# Fitting a helical minibinder to a GIY-YIG domain-containing protein

How can a small protein cover a surface that mixes oily and charged side chains? Burying the former releases water, while burying the latter costs energy unless polar partners are supplied. This was the problem posed by a largely helical site on a bacterial GIY-YIG domain-containing protein.

Target sequence: MAIARKLPIAYYVYTITVDGVVRYIGKGKGLRLYSHMKEVRSRLNRDYRLQNIGSRLQQNLTKAVLSGAKVIERVLVDNLTETAAYKLEYDKLREYVFAGKRDQLWNVMPASIQTPPELQAFTERLQRNLNSRDRWIRYFSERTLAALIGGQQ

Starting binder: MKKKDKKSKLSKDEKKKKEKAVEEILEIAREFLKNTPGKNPYGIYILRFIIKELWKNFEEMEDE

The predicted pose of the binder on its target:
């Protein structure tokens, strides 16, 4: 048990729940999962009127605290490499989006999931392909679109 | 030996069209996601997902 143990597996994926509802999914190492509420509390300690400052997550957490909601940070999976944490975070966000629960999350959705220029352009091309005279282009485009949006549409 | 016992098998021309359609969609995906590892960390996983889905549907020998 020597050197390699220290370097590649310090990451985790975590959630923040508000009154039992998952509102944020993130990745990080060390104390990252607690940093959001630490900033909220620090800002309110300075001036409670600073409640409309910060990211969407910061503003919503501040509203939750001021309303007396129960905020819990929880590690979902630890002992991850950085790459594995990115992948798992993406997979978890994708699960919510494809389940129709995007609006439940306070994440600024990664451009690649909701409206990334690259993915949006790709899905728009697939939608145009549904009018192709080539039956195979229609077939593969339809199934790929269905898989990207979770098969319900 | 017969691979599929359903309707008639795909002609050589239709198999090539099927392959070309998959290649075209893959090329579109690569073009849109080619810089993702360096700029968008989610892009490599999206591309891998698209590749797996296309391959899965290619292996399903639906007659048409």

All structures and binding changes were computed rather than measured, with outcomes reflecting how a structure prediction model rated each variant's interface.

The binder had two helices and 64 residues. All substitutions were in the binder, and every residue numbered above 64 belongs to the target. Each design was made from, and compared with, the best so far, called the parent.

## Design 1: p.Leu10Phe, p.Thr36Ile, p.Asn40Asp

These three loop substitutions had a positive predicted effect and were carried forward. Ile36 reached target Glu118, where threonine had made no lasting contact. Position 10 lost target Trp136, and position 40 stopped grazing Ala111. Elsewhere, binder Tyr42 gained Arg94 and Ile50 gained Leu148. Extra packing may have helped, but no substitution was isolated.

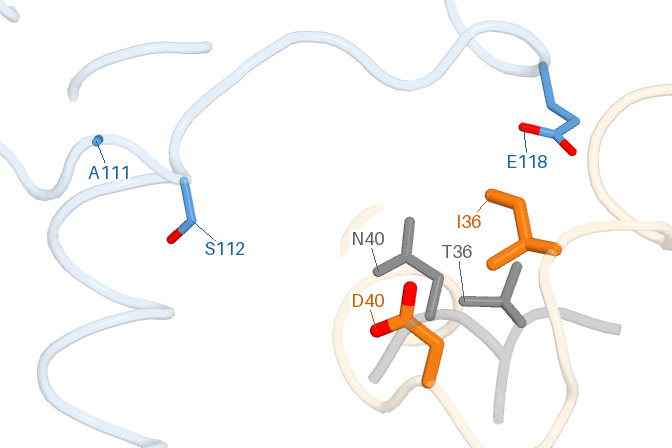
p.Asn40Asp and p.Thr36Ile near target Ala111, Ser112 and Glu118, with old side chains gray, new ones orange and target residues blue. Each close-up shows one of several predicted models, with close polar atoms joined by dashes; a bond that most other predictions lack is treated as absent in the text.

## Design 2: p.Ile25Ala, p.Tyr45His, p.Ile46Arg

This combination was predicted to bind far worse and was dropped. In the parent, Ile25 touched target Phe140, Tyr45 met Lys87, and Ile46 lay against Phe98 and Leu119. The variant could not be placed reliably. Shortening one hydrophobic side chain and putting charge in place of another were both plausible costs.

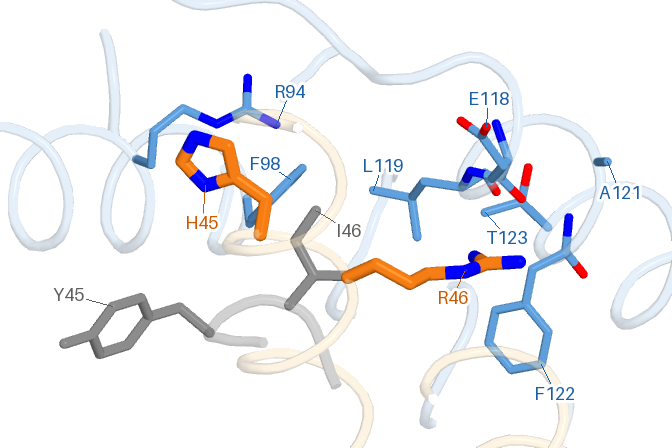
p.Ile46Arg and p.Tyr45His overlaid on the parent's pose, near target Arg94, Phe98 and Leu119.

## Design 3: p.Val22Leu, p.Tyr42Gln, p.Met61Ile

These substitutions gave a much poorer predicted binder, so the parent stayed. Val22 had contacted target Phe140, Tyr42 had spanned Tyr90, Arg94, Phe98 and Pro116, and Met61 had met Trp136 and Tyr139. Any of these fits might have suffered, but no dependable complex emerged to show which.

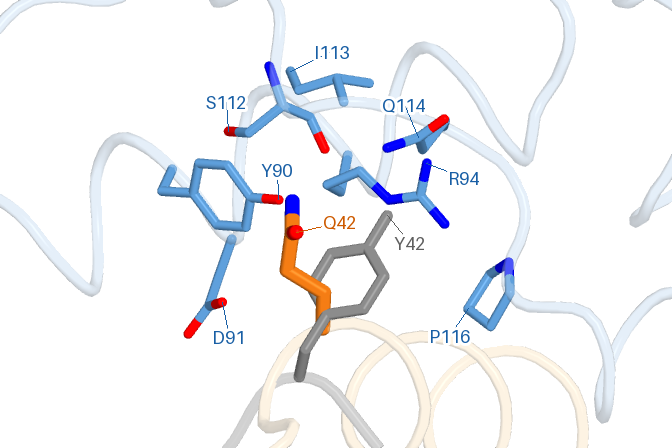
p.Tyr42Gln overlaid on the parent's pose, near target Tyr90, Arg94 and Pro116.

## Design 4: p.Glu14Asn, p.Ala21Met, p.Leu33His

The predicted effect was strongly negative, and the set was discarded. Glu14 had formed a salt bridge with target Arg135 and a hydrogen bond to Trp136. Ala21 had nestled against Trp136, Ile137 and Phe140, and Leu33 against Glu118 and Leu119. With the new placement uncertain, lost charge pairing and crowding by methionine remained only possibilities.

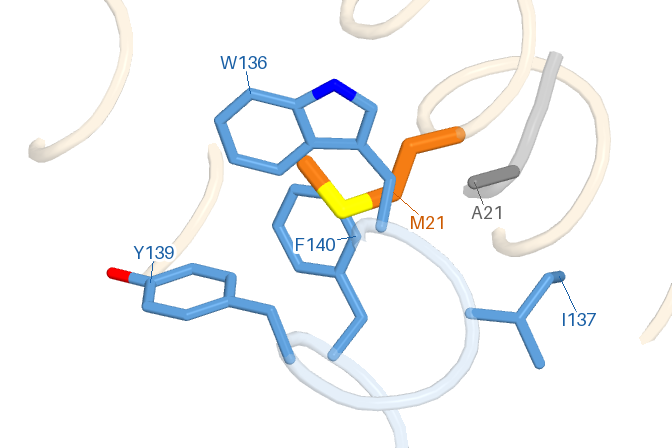
p.Ala21Met overlaid on the parent's pose, near target Trp136, Ile137 and Phe140.

## Design 5: p.Tyr45Phe, p.Ile46Arg, p.Asn57Asp

The parent was retained, as this design was predicted to bind far worse. No trustworthy arrangement was found. Position 45, previously against target Lys87, lost only a hydroxyl. The other substitutions seemed more disruptive, introducing charges where Ile46 had met Phe98 and Leu119, and where Asn57 had met Phe140 and Arg143.

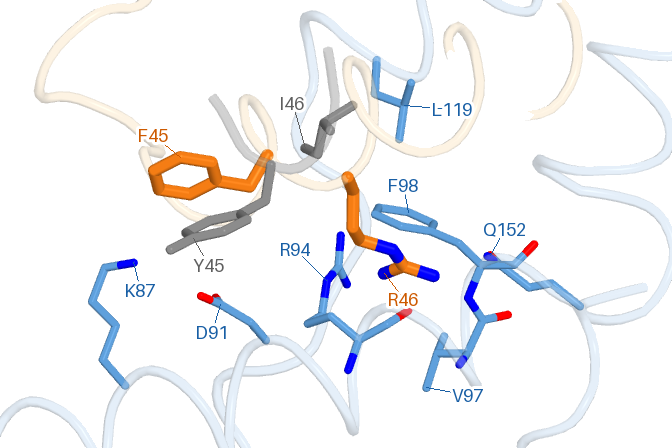
p.Ile46Arg and p.Tyr45Phe overlaid on the parent's pose, near target Lys87, Phe98 and Leu119.

## Design 6: p.Glu14Phe, p.Ala29Met, p.Glu53Ala

This trio made a far poorer predicted binder and was not kept. Phenylalanine could not reproduce Glu14's polar bonds to target Arg135 and Trp136. Methionine added bulk where Ala29 had touched Phe122, while alanine shortened the side chain that had reached Ala147. The binding geometry was too uncertain to separate these explanations.

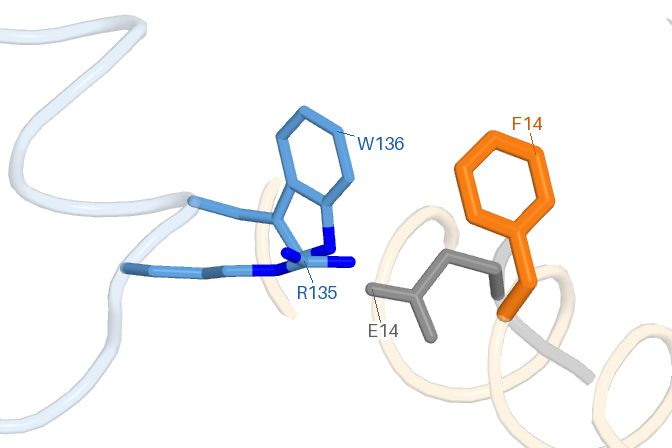
p.Glu14Phe overlaid on the parent's pose, near target Arg135 and Trp136.

## Design 7: p.Glu14Trp, p.Phe32Tyr, p.Ile50Met

A large negative predicted effect left the parent in place. The charge that paired with target Arg135 was again removed. Phe32 had rested on Ala121, Phe122 and Arg125, and Ile50 on Phe122 and Leu148. An added hydroxyl or a more flexible chain may have disturbed that packing, though no reliable complex was available to check.

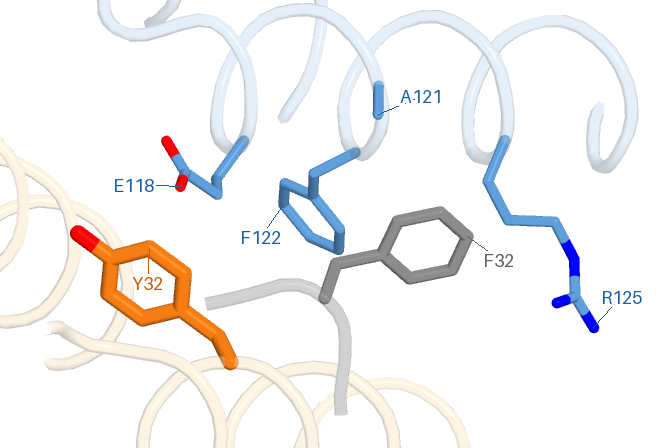
p.Phe32Tyr overlaid on the parent's pose, near target Ala121, Phe122 and Arg125.

## Design 8: p.Lys2Leu

Leucine at position 2 was predicted to bind about equally well and was not adopted. Neither side chain steadily touched the target, consistent with the neutral result. Elsewhere, binder Phe10 gained Trp136 and Lys39 formed a salt bridge with Glu118, while Tyr42 lost Pro116.

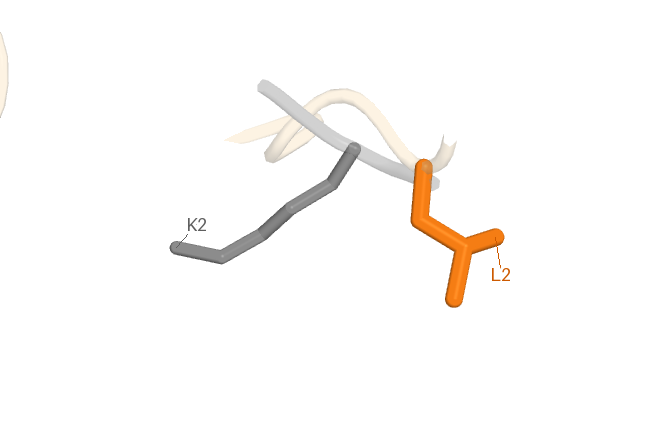
p.Lys2Leu, with no target residue close enough to draw.

## Design 9: p.Val22Leu

Alone, this substitution gave a much poorer predicted binder and was rejected. Leucine still touched target Phe140, as valine had, while binder Ile46 lost Phe98 and Phe10 gained Trp136. The contacts did not readily explain so large a penalty. Perhaps the longer side chain altered how the helices sat.

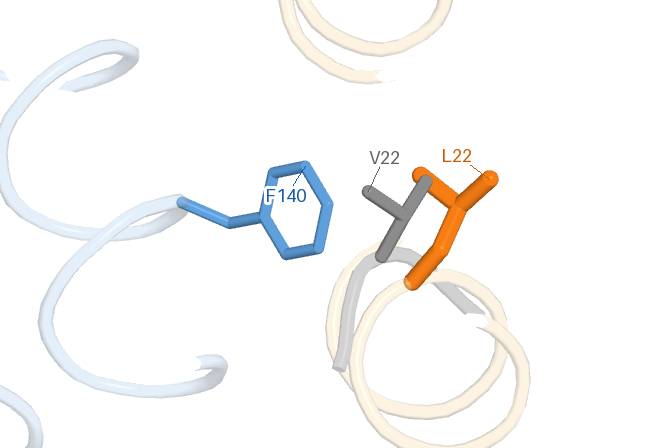
p.Val22Leu beside target Phe140.

## Design 10: p.Leu54Arg

With arginine at position 54, the design was predicted to bind far worse, so leucine stayed. Leu54 had lain against target Phe140, whereas the variant found no convincing placement. That aromatic surface probably suited a compact hydrocarbon better than a long, charged side chain.

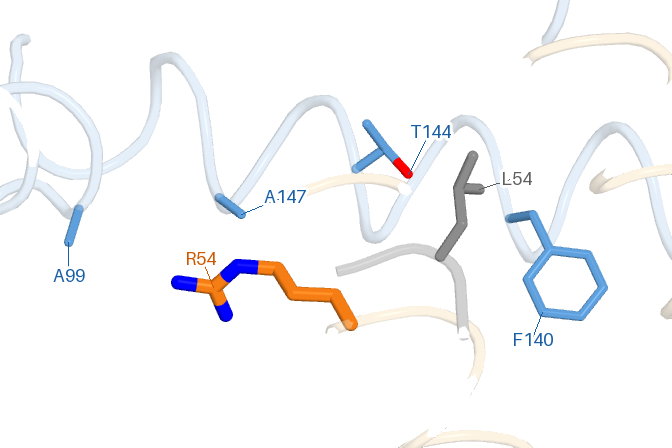
p.Leu54Arg overlaid on the parent's pose, near target Phe140, Thr144 and Ala147.

## Design 11: p.Phe32Ile, p.Tyr42Glu, p.Asn57Asp

The predicted effect was sharply negative, and none of the three was kept. The binder gave up one ring against target Ala121, Phe122 and Arg125, and another against Tyr90, Arg94, Phe98 and Pro116. It also acquired a charge where Asn57 had met Phe140. Without a credible complex, the cause remained unresolved.

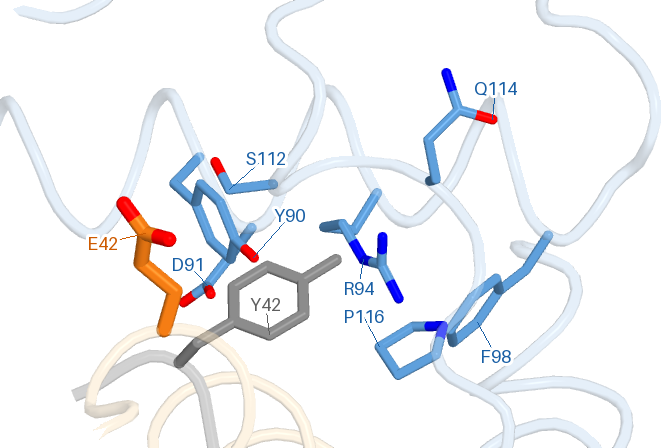
p.Tyr42Glu near target Tyr90, Arg94, Phe98 and Pro116.

## Design 12: p.Lys2Leu, p.Ile28Leu, p.Leu47Met

Together these made a better predicted binder, which became the parent. Leu28 touched target Phe122 and Arg125 just as isoleucine had, and positions 2 and 47 had no stable target contact before or after. The contacts therefore left the gain unexplained. Since p.Lys2Leu alone had been neutral, the other substitutions or the combination were likelier causes.

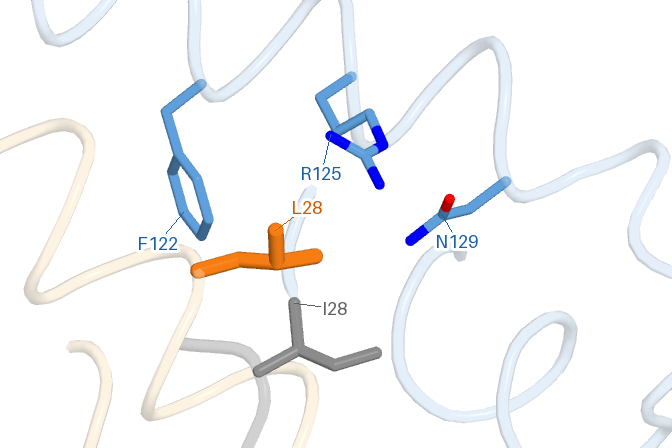
p.Ile28Leu near target Phe122, Arg125 and Asn129.

## Design 13: p.Asn57Asp

By itself, aspartate at position 57 had a strongly negative predicted effect and was discarded. Asn57 had contacted target Phe140 and Arg143, but the variant could not be positioned with confidence. Because the two side chains are nearly the same size, charge or hydrogen bonding was the likely issue.

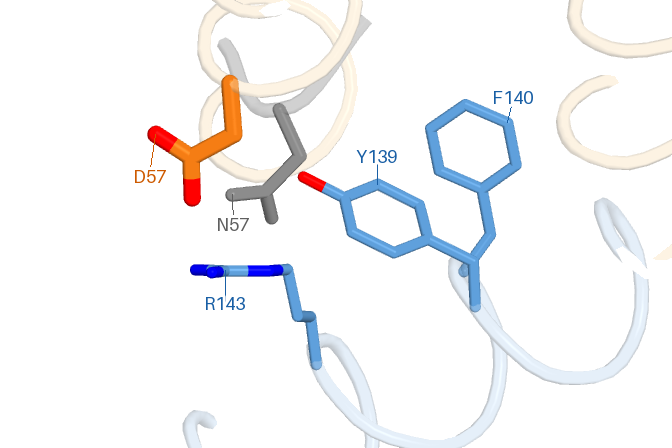
p.Asn57Asp overlaid on the parent's pose, near target Tyr139, Phe140 and Arg143.

## Design 14: p.Lys18Ala

The alanine variant was predicted to bind better and became the parent. Ala18 kept lysine's contacts with target Trp136 and Phe140. Binder Ile25 gained Ser141, while Glu14 lost its packing against Trp136. A small, helix-favoring residue may have let the helix settle against the rings without confining a flexible, charged chain.

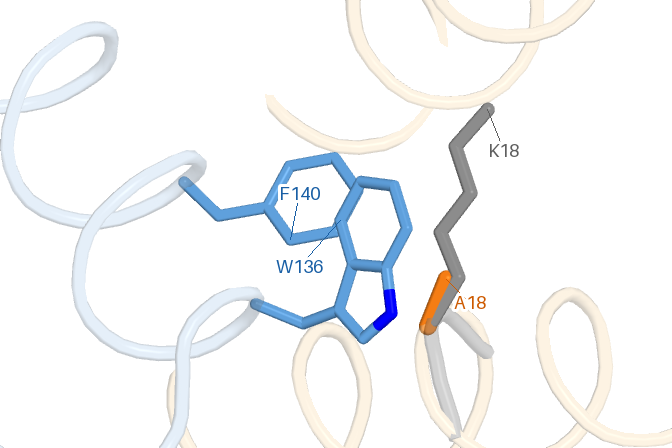
p.Lys18Ala near target Trp136 and Phe140, with the old binder overlaid on the new pose.

## Design 15: p.Val22Leu, p.Gly43Leu, p.Glu53Asp

This set produced a poorer predicted binder and was dropped. Leu22 kept target Phe140, Leu43 newly reached Ser112, and position 53 exchanged contact with Ala147 for a salt bridge to Arg143. The binder shifted: Glu14 gained packing against Trp136, and Phe32 against Glu118 and Leu119, but Ala18 and Ala21 lost Phe140, and Ile25 lost Ile137. Those hydrophobic losses apparently outweighed the gains.

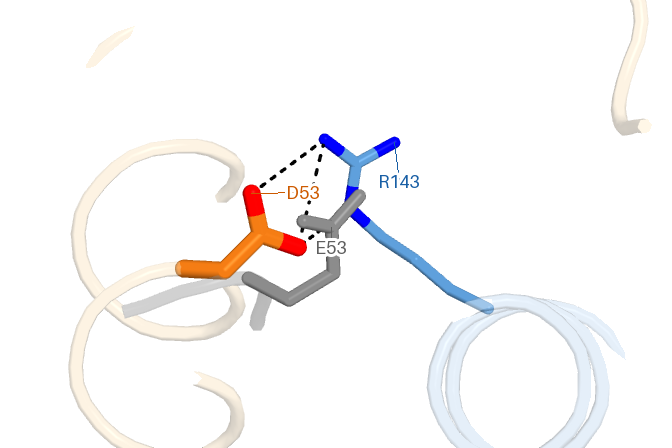
p.Glu53Asp near target Arg143, with the old binder overlaid on the new pose.

## Design 16: p.Asn57Asp

On the Ala18 parent, this substitution was again predicted to bind far worse, and asparagine stayed. Asp57 formed a salt bridge with target Arg143 but lost Phe140. Binder Ala21 also lost Phe140, Ile25 lost Ile137, and Tyr42 lost Pro116. As in design 13, a carboxylate seemed ill suited to the edge of this aromatic patch.

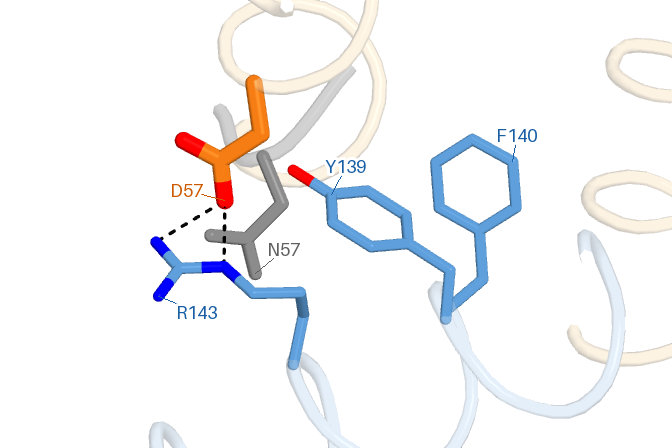
p.Asn57Asp near target Tyr139, Phe140 and Arg143.

## Design 17: p.Tyr42His

The predicted effect of histidine was roughly neutral, so the parent stood. Tyr42 had touched target Pro116, whereas His42 met Asp91 and Phe98. Binder Lys39 gained a salt bridge with Glu118, and Ile25 lost Ser141. The position appeared to accept either ring.

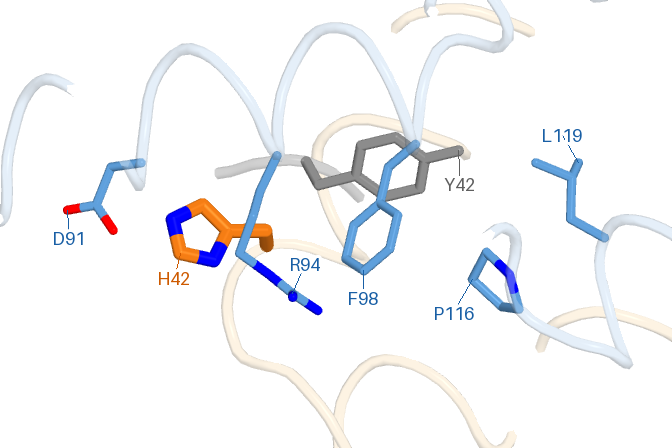
p.Tyr42His near target Asp91, Phe98 and Pro116.

## The resulting binder

Design 14 was the best overall and was predicted to bind far better than the start. It carried p.Lys2Leu, p.Leu10Phe, p.Lys18Ala, p.Ile28Leu, p.Thr36Ile, p.Asn40Asp and p.Leu47Met, and its interface was modelled with confidence.

Final sequence: MLKKDKKSKFSKDEKKKAEKAVEEILELAREFLKNIPGKDPYGIYIMRFIIKELWKNFEEMEDE

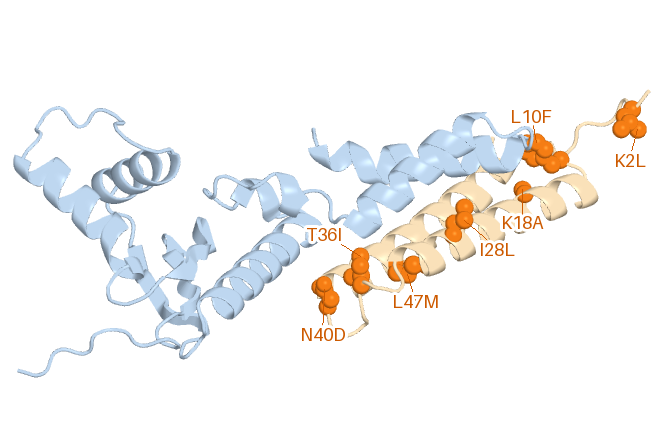
The final complex, with the target pale blue, the binder pale orange and side chains that differ from the start as orange spheres.

## What this target wants

The predictions favored close, uncharged packing around target Trp136, Ile137 and especially Phe140. The binder's first helix supplied small Ala18 and Ala21 and branched Val22 and Ile25. Its second added hydrophobic Leu54, Phe58 and Met61, along with neutral Asn57. Single substitutions gave the firmest evidence, favoring alanine over lysine at 18, valine over leucine at 22, leucine over arginine at 54, and asparagine over aspartate at 57.

Around target Leu119, Phe122, Arg125 and Leu148, the favored design used nonpolar Leu28, Ala29, Phe32, Leu33, Ile46 and Ile50. Elsewhere, binder Glu14 hydrogen-bonded to target Trp136. These preferences were less certain because those positions changed only in combinations.

The predictions argued against extra bulk or new charge beside target Phe140, and against trading hydrophobic packing there for a salt bridge to Arg143.